Biochemist: A loop methionine stands out at this site, with aromatic side chains from the binder gathered against it. The target is a DUF3887 domain-containing protein from Flavobacterium, and the binder is a helical minibinder of 63 residues.

Target sequence: MKKIIFLICIGFVFSCAESKYPEQEKAVREQMKKMDGAAAYADKVQIEIIEIPAKKVYGILSQKAVYMMKTMASCISPECKYEMHRYTEKKLAYDKLMADSGKKVYYQAHVMLLEEKDTVVSSYMFLDDADTFIDFTPKLHP

Starting binder: SKRLRILLKLAIYFIDFEAAREVLKKIERGEVAKDPEAREFLEIATGFMPKFRDEIRKRYLGN

Backbone model:
């Protein structure tokens, strides 16, 4: 009896908790609506946002670029060389942005899709201080 | 399954928006075996989608 009342109260408190980052959460959901096949899940995902130094975001993105460069290092096809060049340019751009970031604060969004109480997709998205996706900004690519 | 393909599409876009469309085309055409980028995107996707790891590896990676 006490256990049932306790569970109901906990459930309502967690379900009614106000988002600390409502504008950033909205930006994540709006970006998902632009992704092919993702729009159906844009309002179903759980989103957890933290503040993160811009320097750290660009450091992470630079390391991702380096990882992809290493993945393609042994492939000699023209397509691999194109992708190798693209990741090299991303690394260089992110290293410069990291050096130029000062003390700017960006956002990391942990995006989770839950089905039957299981997490079926768990990934991360980054937003700058204008709530623009960093890894998908038009200025990084013509 | 159709559910796997839909969720995989979402995961692939989370890896790299710029590359995702071309990588997804290669996956749908079955042109993954000799494409190190597409293979690595699928390996990364197994981390985003742990409940589908074995199905992704069996269906797309030859495991």
């Amino acid at each position: 009896m006490k256990k049932i009342i306790f569970l109901i109260c906990i459930g309502f408190v967690f379900s009614c908790a106000e988002s600390k980052y409502p504008e950033q959460e909205k930006a994540v959901r709006e970006q998902m609506k632009k992704m092919d096949g993702a729009a159906a899940y844009a309002d179903k995902v759980q989103i957890e946002i933290i503040e993160i130094p811009a320097k750290k975001v660009y450091g992470i993105l630079s390391q991702k670029a380096v990882y992809m460069m290493k993945t393609m290092a042994s492939c000699i096809s023209p397509e691999c060389k194109y992708e190798m060049h693209r990741y090299t340019e991303k690394k260089l751009a992110y290293d410069k942005l990291m050096a130029d970031s000062g003390k700017k604060v960006y956002y990391q969004a942990h995006v989770m899709l839950l089905e039957e109480k299981d997490t079926v997709v768990s990934s991360y998205m980054f937003l700058d201080d204008a709530d623009t996706f960093i890894d998908f900004t038009p200025k990084l690519h013509p | 399954s159709k559910r796997l393909r839909i969720l995989l599409k979402l995961a692939i876009y989370f890896i790299d928006f710029e590359a995702a469309r071309e990588v997804l085309k290669k996956i749908e055409r079955g042109e993954v075996a000799k494409d190190p980028e597409a293979r690595e995107f699928l390996e990364i996707a197994t981390g985003f989608m742990p409940k589908f790891r074995d199905e992704i590896r069996k269906r797309y990676l030859g495991n």

Structural biologist: That methionine is target M35. Every structure and binding effect here is a computed prediction, with no laboratory measurement behind it. Each design is compared with the incumbent, the best one so far.

Biochemist: Binder A19, in helix 2, only grazes target E83, R86 and Y87. Does the binder bind better with A19L?

Structural biologist: No, it is predicted to bind worse. The leucine packs against E83, while binder E37 and E40 lose their hydrogen bonds to target Y87 and Y67. The extra bulk may disturb a polar patch.

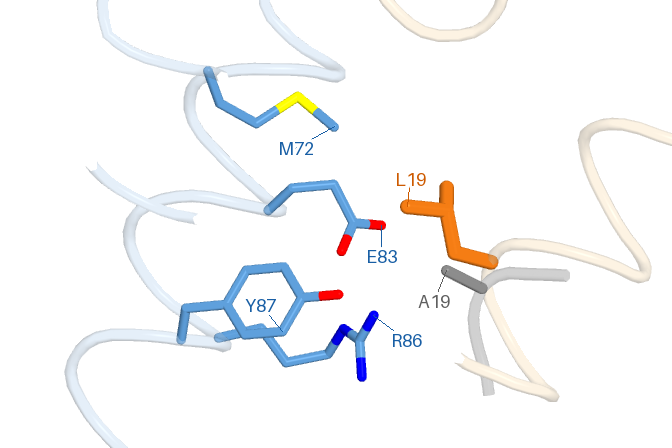
A19L beside target M72, E83, R86 and Y87, with the old side chain gray, the new one orange and target residues blue. Here and below, any dashes link polar atoms that lie close in one sampled model; the text goes by what most predictions agree on, which may be fewer bonds.

Biochemist: Binder F52 sits in a loop and rests on target V120. After F52L, does the binder bind more or less avidly?

Structural biologist: Far less avidly, the prediction suggests, and no reliable bound arrangement emerges. Leucine is still hydrophobic, so the ring's size or shape may matter.

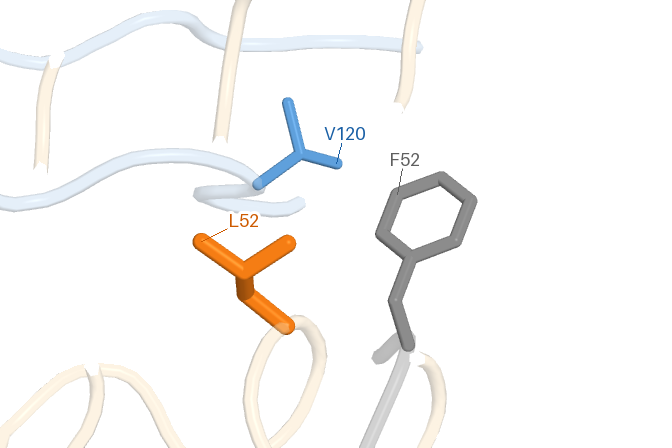
F52L near target V120.

Biochemist: In the same loop, binder K51 lies against target D118 and forms a salt bridge with it. How would K51P change the interaction?

Structural biologist: It likely wouldn't, going by the model. Proline gives up the salt bridge and packs on target V120, which may compensate. The starting design remains the incumbent.

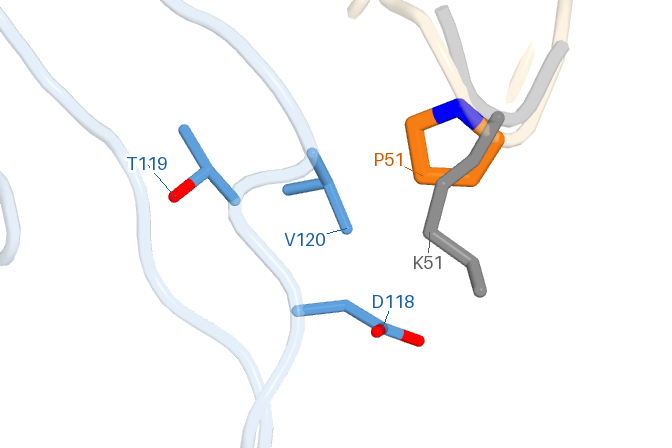
K51P with target D118, T119 and V120.

Biochemist: Binder L10, in helix 1, contacts target A38 and V121. Is the interaction likely to be reinforced by L10M?

Structural biologist: Yes, it is predicted to be, and this becomes the incumbent. Methionine keeps A38 and reaches target Y41 instead of V121, and binder L7 also settles against Y41. A flexible, unbranched chain probably fits this hydrophobic patch better. The gain comes even though binder D16 loses a hydrogen bond to target Y87, and binder E18 a salt bridge to R86.

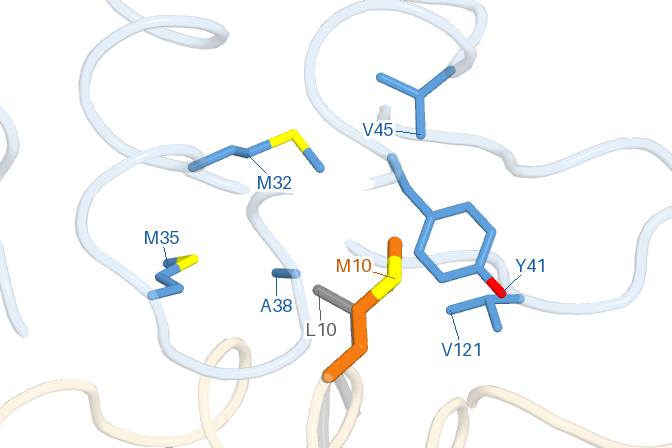
L10M among target M32, M35, A38, Y41, V45 and V121.

Biochemist: Binder P36, in helix 3, leans on target C75 and C80. Does the binder bind better with P36I?

Structural biologist: No, worse in the prediction. Isoleucine touches T71 and C75. Binder D16 and E18 recover their polar contacts, but neighbouring E37 loses its packing and hydrogen bond with target Y87. Proline suits the start of a helix and may help position E37.

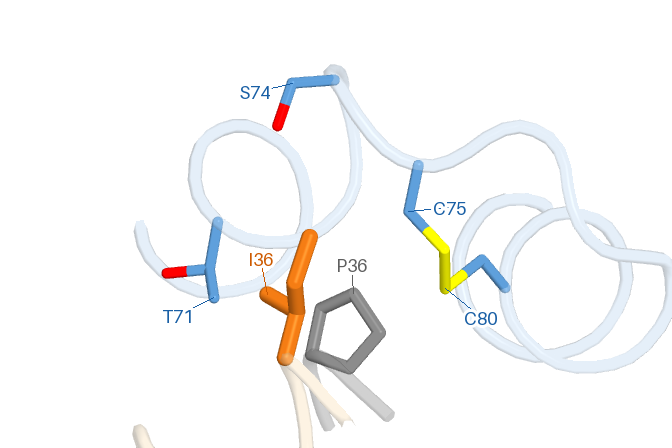
P36I with target T71, S74, C75 and C80.

Biochemist: Binder I15, at the end of helix 1, hydrogen-bonds through its backbone to target K64. After I15G, is binding more or less avid?

Structural biologist: Much less avid, it seems, as the model finds no convincing complex. Glycine could make the same backbone bond, so I suspect the cause is lost side-chain packing or a floppier helix end.

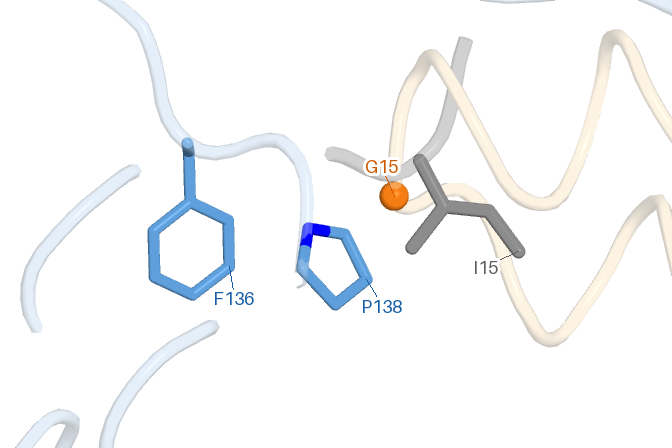
I15G near target F136 and P138.

Biochemist: In the incumbent, binder loop residue D16 packs on target F136 and hydrogen-bonds to T137, but sits near the like charge of D135. How would D16V change the interaction?

Structural biologist: It would weaken it greatly, by prediction, leaving no dependable binding pose. Valine removes the possible repulsion, but its side chain cannot hydrogen-bond, and that may cost more.

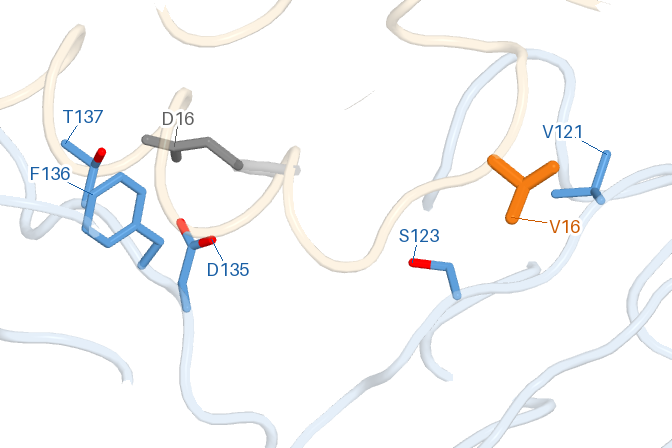
D16V laid onto the incumbent's pose, with target V121, S123, D135, F136 and T137.

Biochemist: Back to binder F52, against target V120. Is the interaction likely to be reinforced by F52S?

Structural biologist: No, it is expected to be badly undermined, and the binder can't be placed with confidence. Neither a small polar residue nor leucine stands in for the ring, which may support the binder's own fold as well as covering V120.

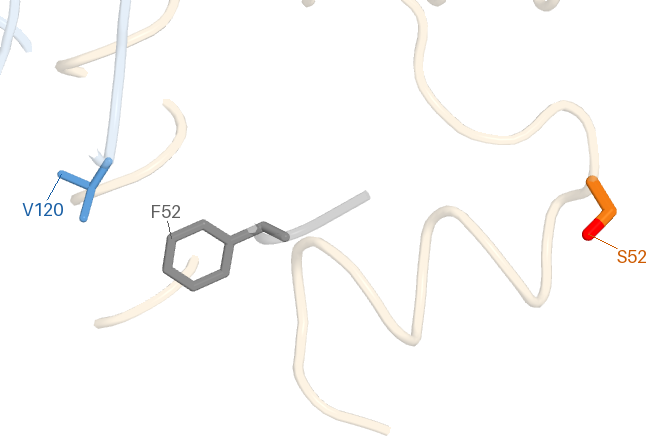
F52S laid onto the incumbent's pose, near target V120.

Biochemist: D16K puts a positive charge where the binder's aspartate touches target F136 and T137, close to D135. Does the binder bind better with it?

Structural biologist: No, far worse in the computation, with no trustworthy pose. Lysine might have paired with D135, but charge matching alone appears to be a poor guide here.

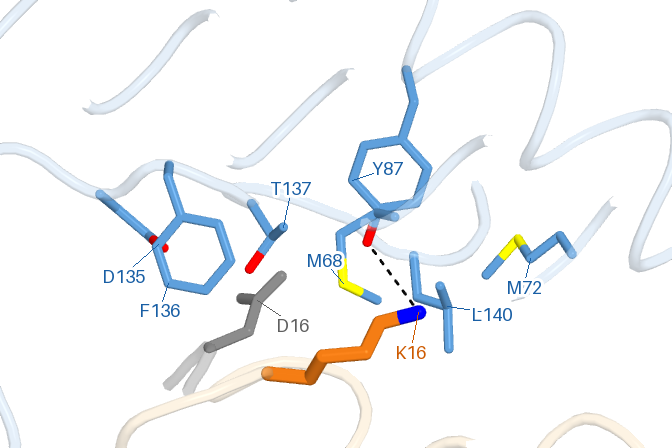
D16K with target M68, M72, Y87, D135, F136, T137 and L140.

Biochemist: Binder F14, in helix 1, nestles among target M32, M35, V111, V121, S123 and M125. After F14W, does the binder bind more or less avidly?

Structural biologist: Less avidly, the model indicates. Tryptophan keeps most of those neighbours, adds S122 and T137, and makes a backbone hydrogen bond with T137. It loses M32, though, and binder E37 stops packing on target Y87. The larger ring may sit less deeply in the pocket.

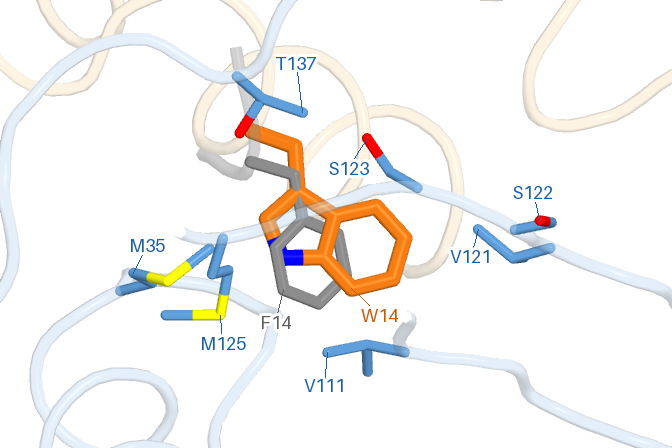
F14W among target M35, V111, V121, S122, S123, M125 and T137.

Biochemist: Binder E18, early in helix 2, makes a backbone hydrogen bond to target D135, although their charges are alike. How would E18P change the interaction?

Structural biologist: The prediction is that it would weaken it severely, and no clear bound arrangement appears. Proline lacks the backbone NH that could donate to D135, though losing the glutamate side chain may matter too.

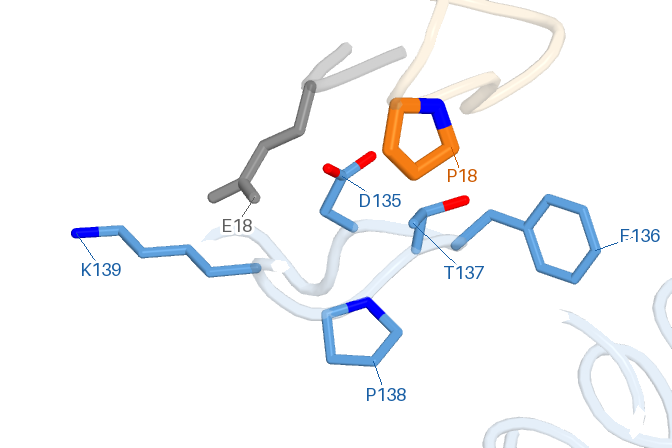
E18P laid onto the incumbent's pose, with target D135, F136, T137, P138 and K139.

Biochemist: D16E keeps the binder's negative charge beside target D135, F136 and T137, and adds a methylene. Is the interaction likely to be reinforced?

Structural biologist: No, it is predicted to suffer heavily, with the pose left uncertain. Since valine, lysine and glutamate all fare this way, aspartate's exact reach probably matters. Short carboxylates often cap the start of a helix, and D16 may do that for helix 2.

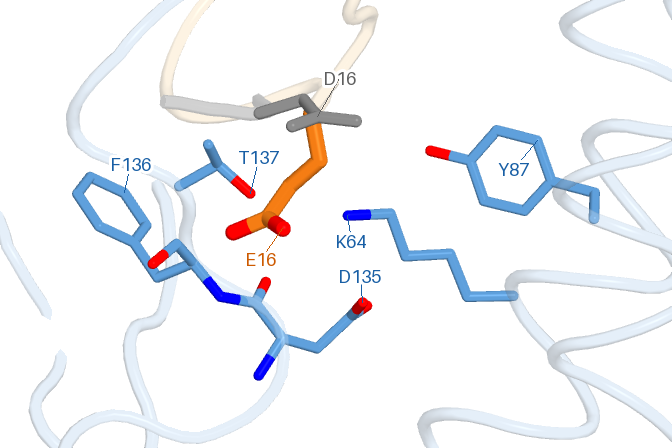
D16E with target K64, Y87, D135, F136 and T137.

Biochemist: Binder E55, in helix 4, has no consistent contact with the target. Does the binder bind better with E55Y?

Structural biologist: No, it is modelled as far worse, and no credible complex forms. The interface contacts don't explain that.

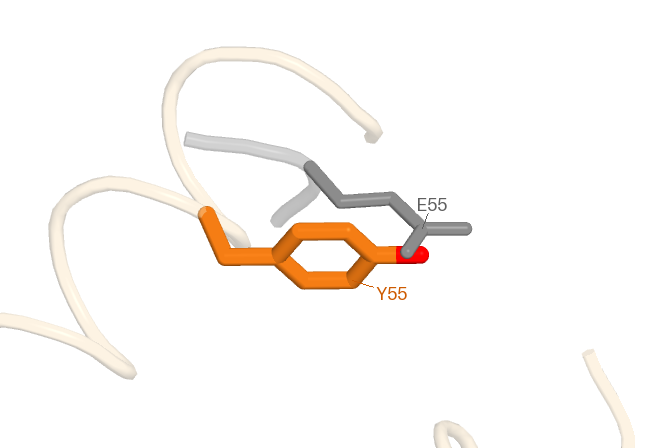
E55Y, with no target residue close enough to be drawn.

Biochemist: The incumbent's M10 packs against target A38 and Y41. After M10W, is binding more or less avid?

Structural biologist: Far less avid, as computed. Tryptophan keeps both and also reaches M32, V45, L113 and V121, but binder F14 loses target M32 and V111. The big ring seems to crowd its neighbour out of the pocket, so touching more of the target need not mean a better fit.

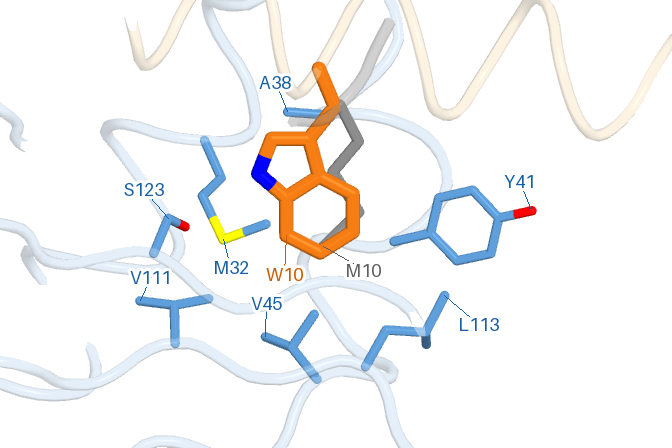
M10W among target M32, A38, Y41, V45, V111, L113 and S123.

Biochemist: F14Y adds a hydroxyl to the binder ring lying among target M32, M35, V111, V121, S123 and M125. How would it change the interaction?

Structural biologist: It would weaken it sharply, according to the model. Tyrosine retains M35, V121 and S123 but loses M32, V111 and M125. A buried hydroxyl needs a polar partner, and this largely hydrophobic pocket probably offers none. As with tryptophan, a larger, more polar ring seems to seat poorly.

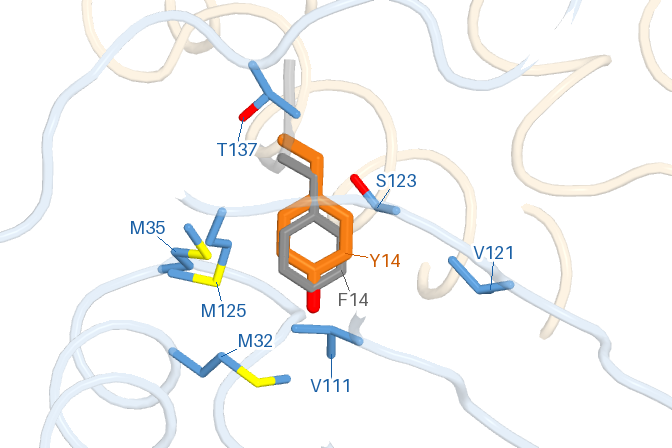
F14Y among target M32, M35, V111, V121, S123, M125 and T137.

Biochemist: Binder F48, in helix 3, packs on target S123 and shares a backbone hydrogen bond with S122. Is the interaction likely to be reinforced by F48I?

Structural biologist: Yes, the prediction has it reinforced, so the incumbent now carries L10M/F48I. Isoleucine keeps both contacts, and binder L7 lets go of target V121. The contacts don't account for the gain, though a smaller side chain may sit more comfortably against the strand.

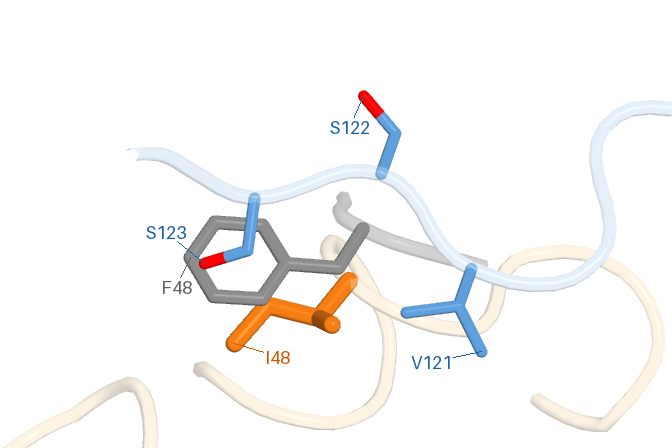
F48I beside target V121, S122 and S123.

Biochemist: Binder E18 still has its backbone bond to target D135, and the like charge nearby. Does the binder bind better with E18L?

Structural biologist: No, predicted binding is far worse, with no well-defined pose. Leucine keeps the backbone NH and removes the charge, so a missing NH can't explain both this and proline. Glutamate itself seems to matter, perhaps because a negative charge stabilizes the first turn of a helix.

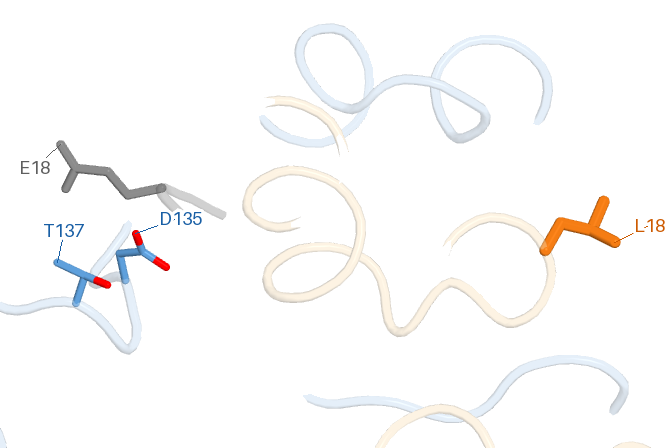
E18L laid onto the incumbent's pose, near target D135 and T137.

Biochemist: Binder P50, in the loop after helix 3, only brushes target T119 and V120. After P50D, does the binder bind more or less avidly?

Structural biologist: Much less avidly, it appears, since the model can't settle on a complex. Such light contact explains little. Proline may hold the loop in shape, or aspartate may be unwelcome near target D118.

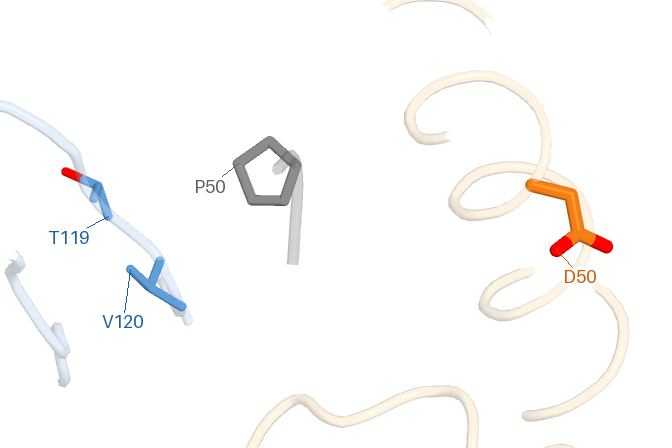
P50D laid onto the incumbent's pose, near target T119 and V120.

Biochemist: Which design comes out best overall?

Structural biologist: L10M/F48I, which is predicted to bind far better than the start and has a confidently modelled interface.

Final binder: SKRLRILLKMAIYFIDFEAAREVLKKIERGEVAKDPEAREFLEIATGIMPKFRDEIRKRYLGN

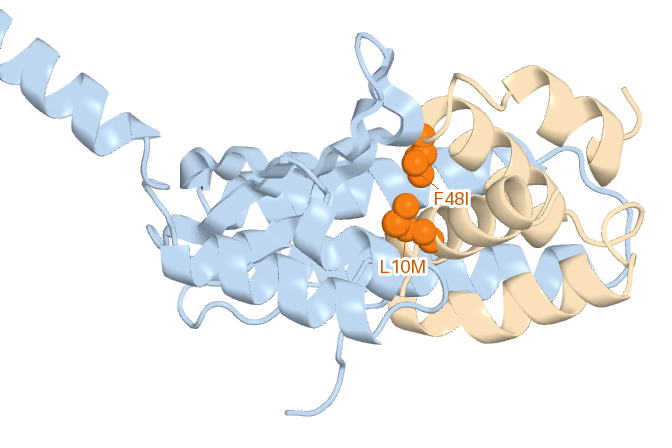
The whole final complex, with the target pale blue, the binder pale orange and the side chains that differ from the start as orange spheres.

Biochemist: So what does this target want from a binder?

Structural biologist: The predictions favor a closely fitted hydrophobic centre. Binder position 14 suits phenylalanine, lying among target M32, M35, V111, V121 and M125, with binder Y13 and F17 also against M35. Position 10 suits a flexible methionine, which in the final design touches target A38, Y41 and V121. At 48 they prefer isoleucine to phenylalanine, with the backbone bonded to target S122.

Around that centre, binder E37 meets target R86 and Y87, and binder E40 meets Y67. Binder R3, K9 and K51 pair with target E115, D36 and D118, although the K51 bridge looks dispensable. These contacts are largely untested by direct changes.

The predictions also favor keeping binder I15, D16, E18, P36, P50, F52 and E55, even where direct contact is slight or absent. They argue against tryptophan at 10 or 14, tyrosine at 14 and leucine at 19, and against replacing D16 or E18 merely because target D135 carries the same charge.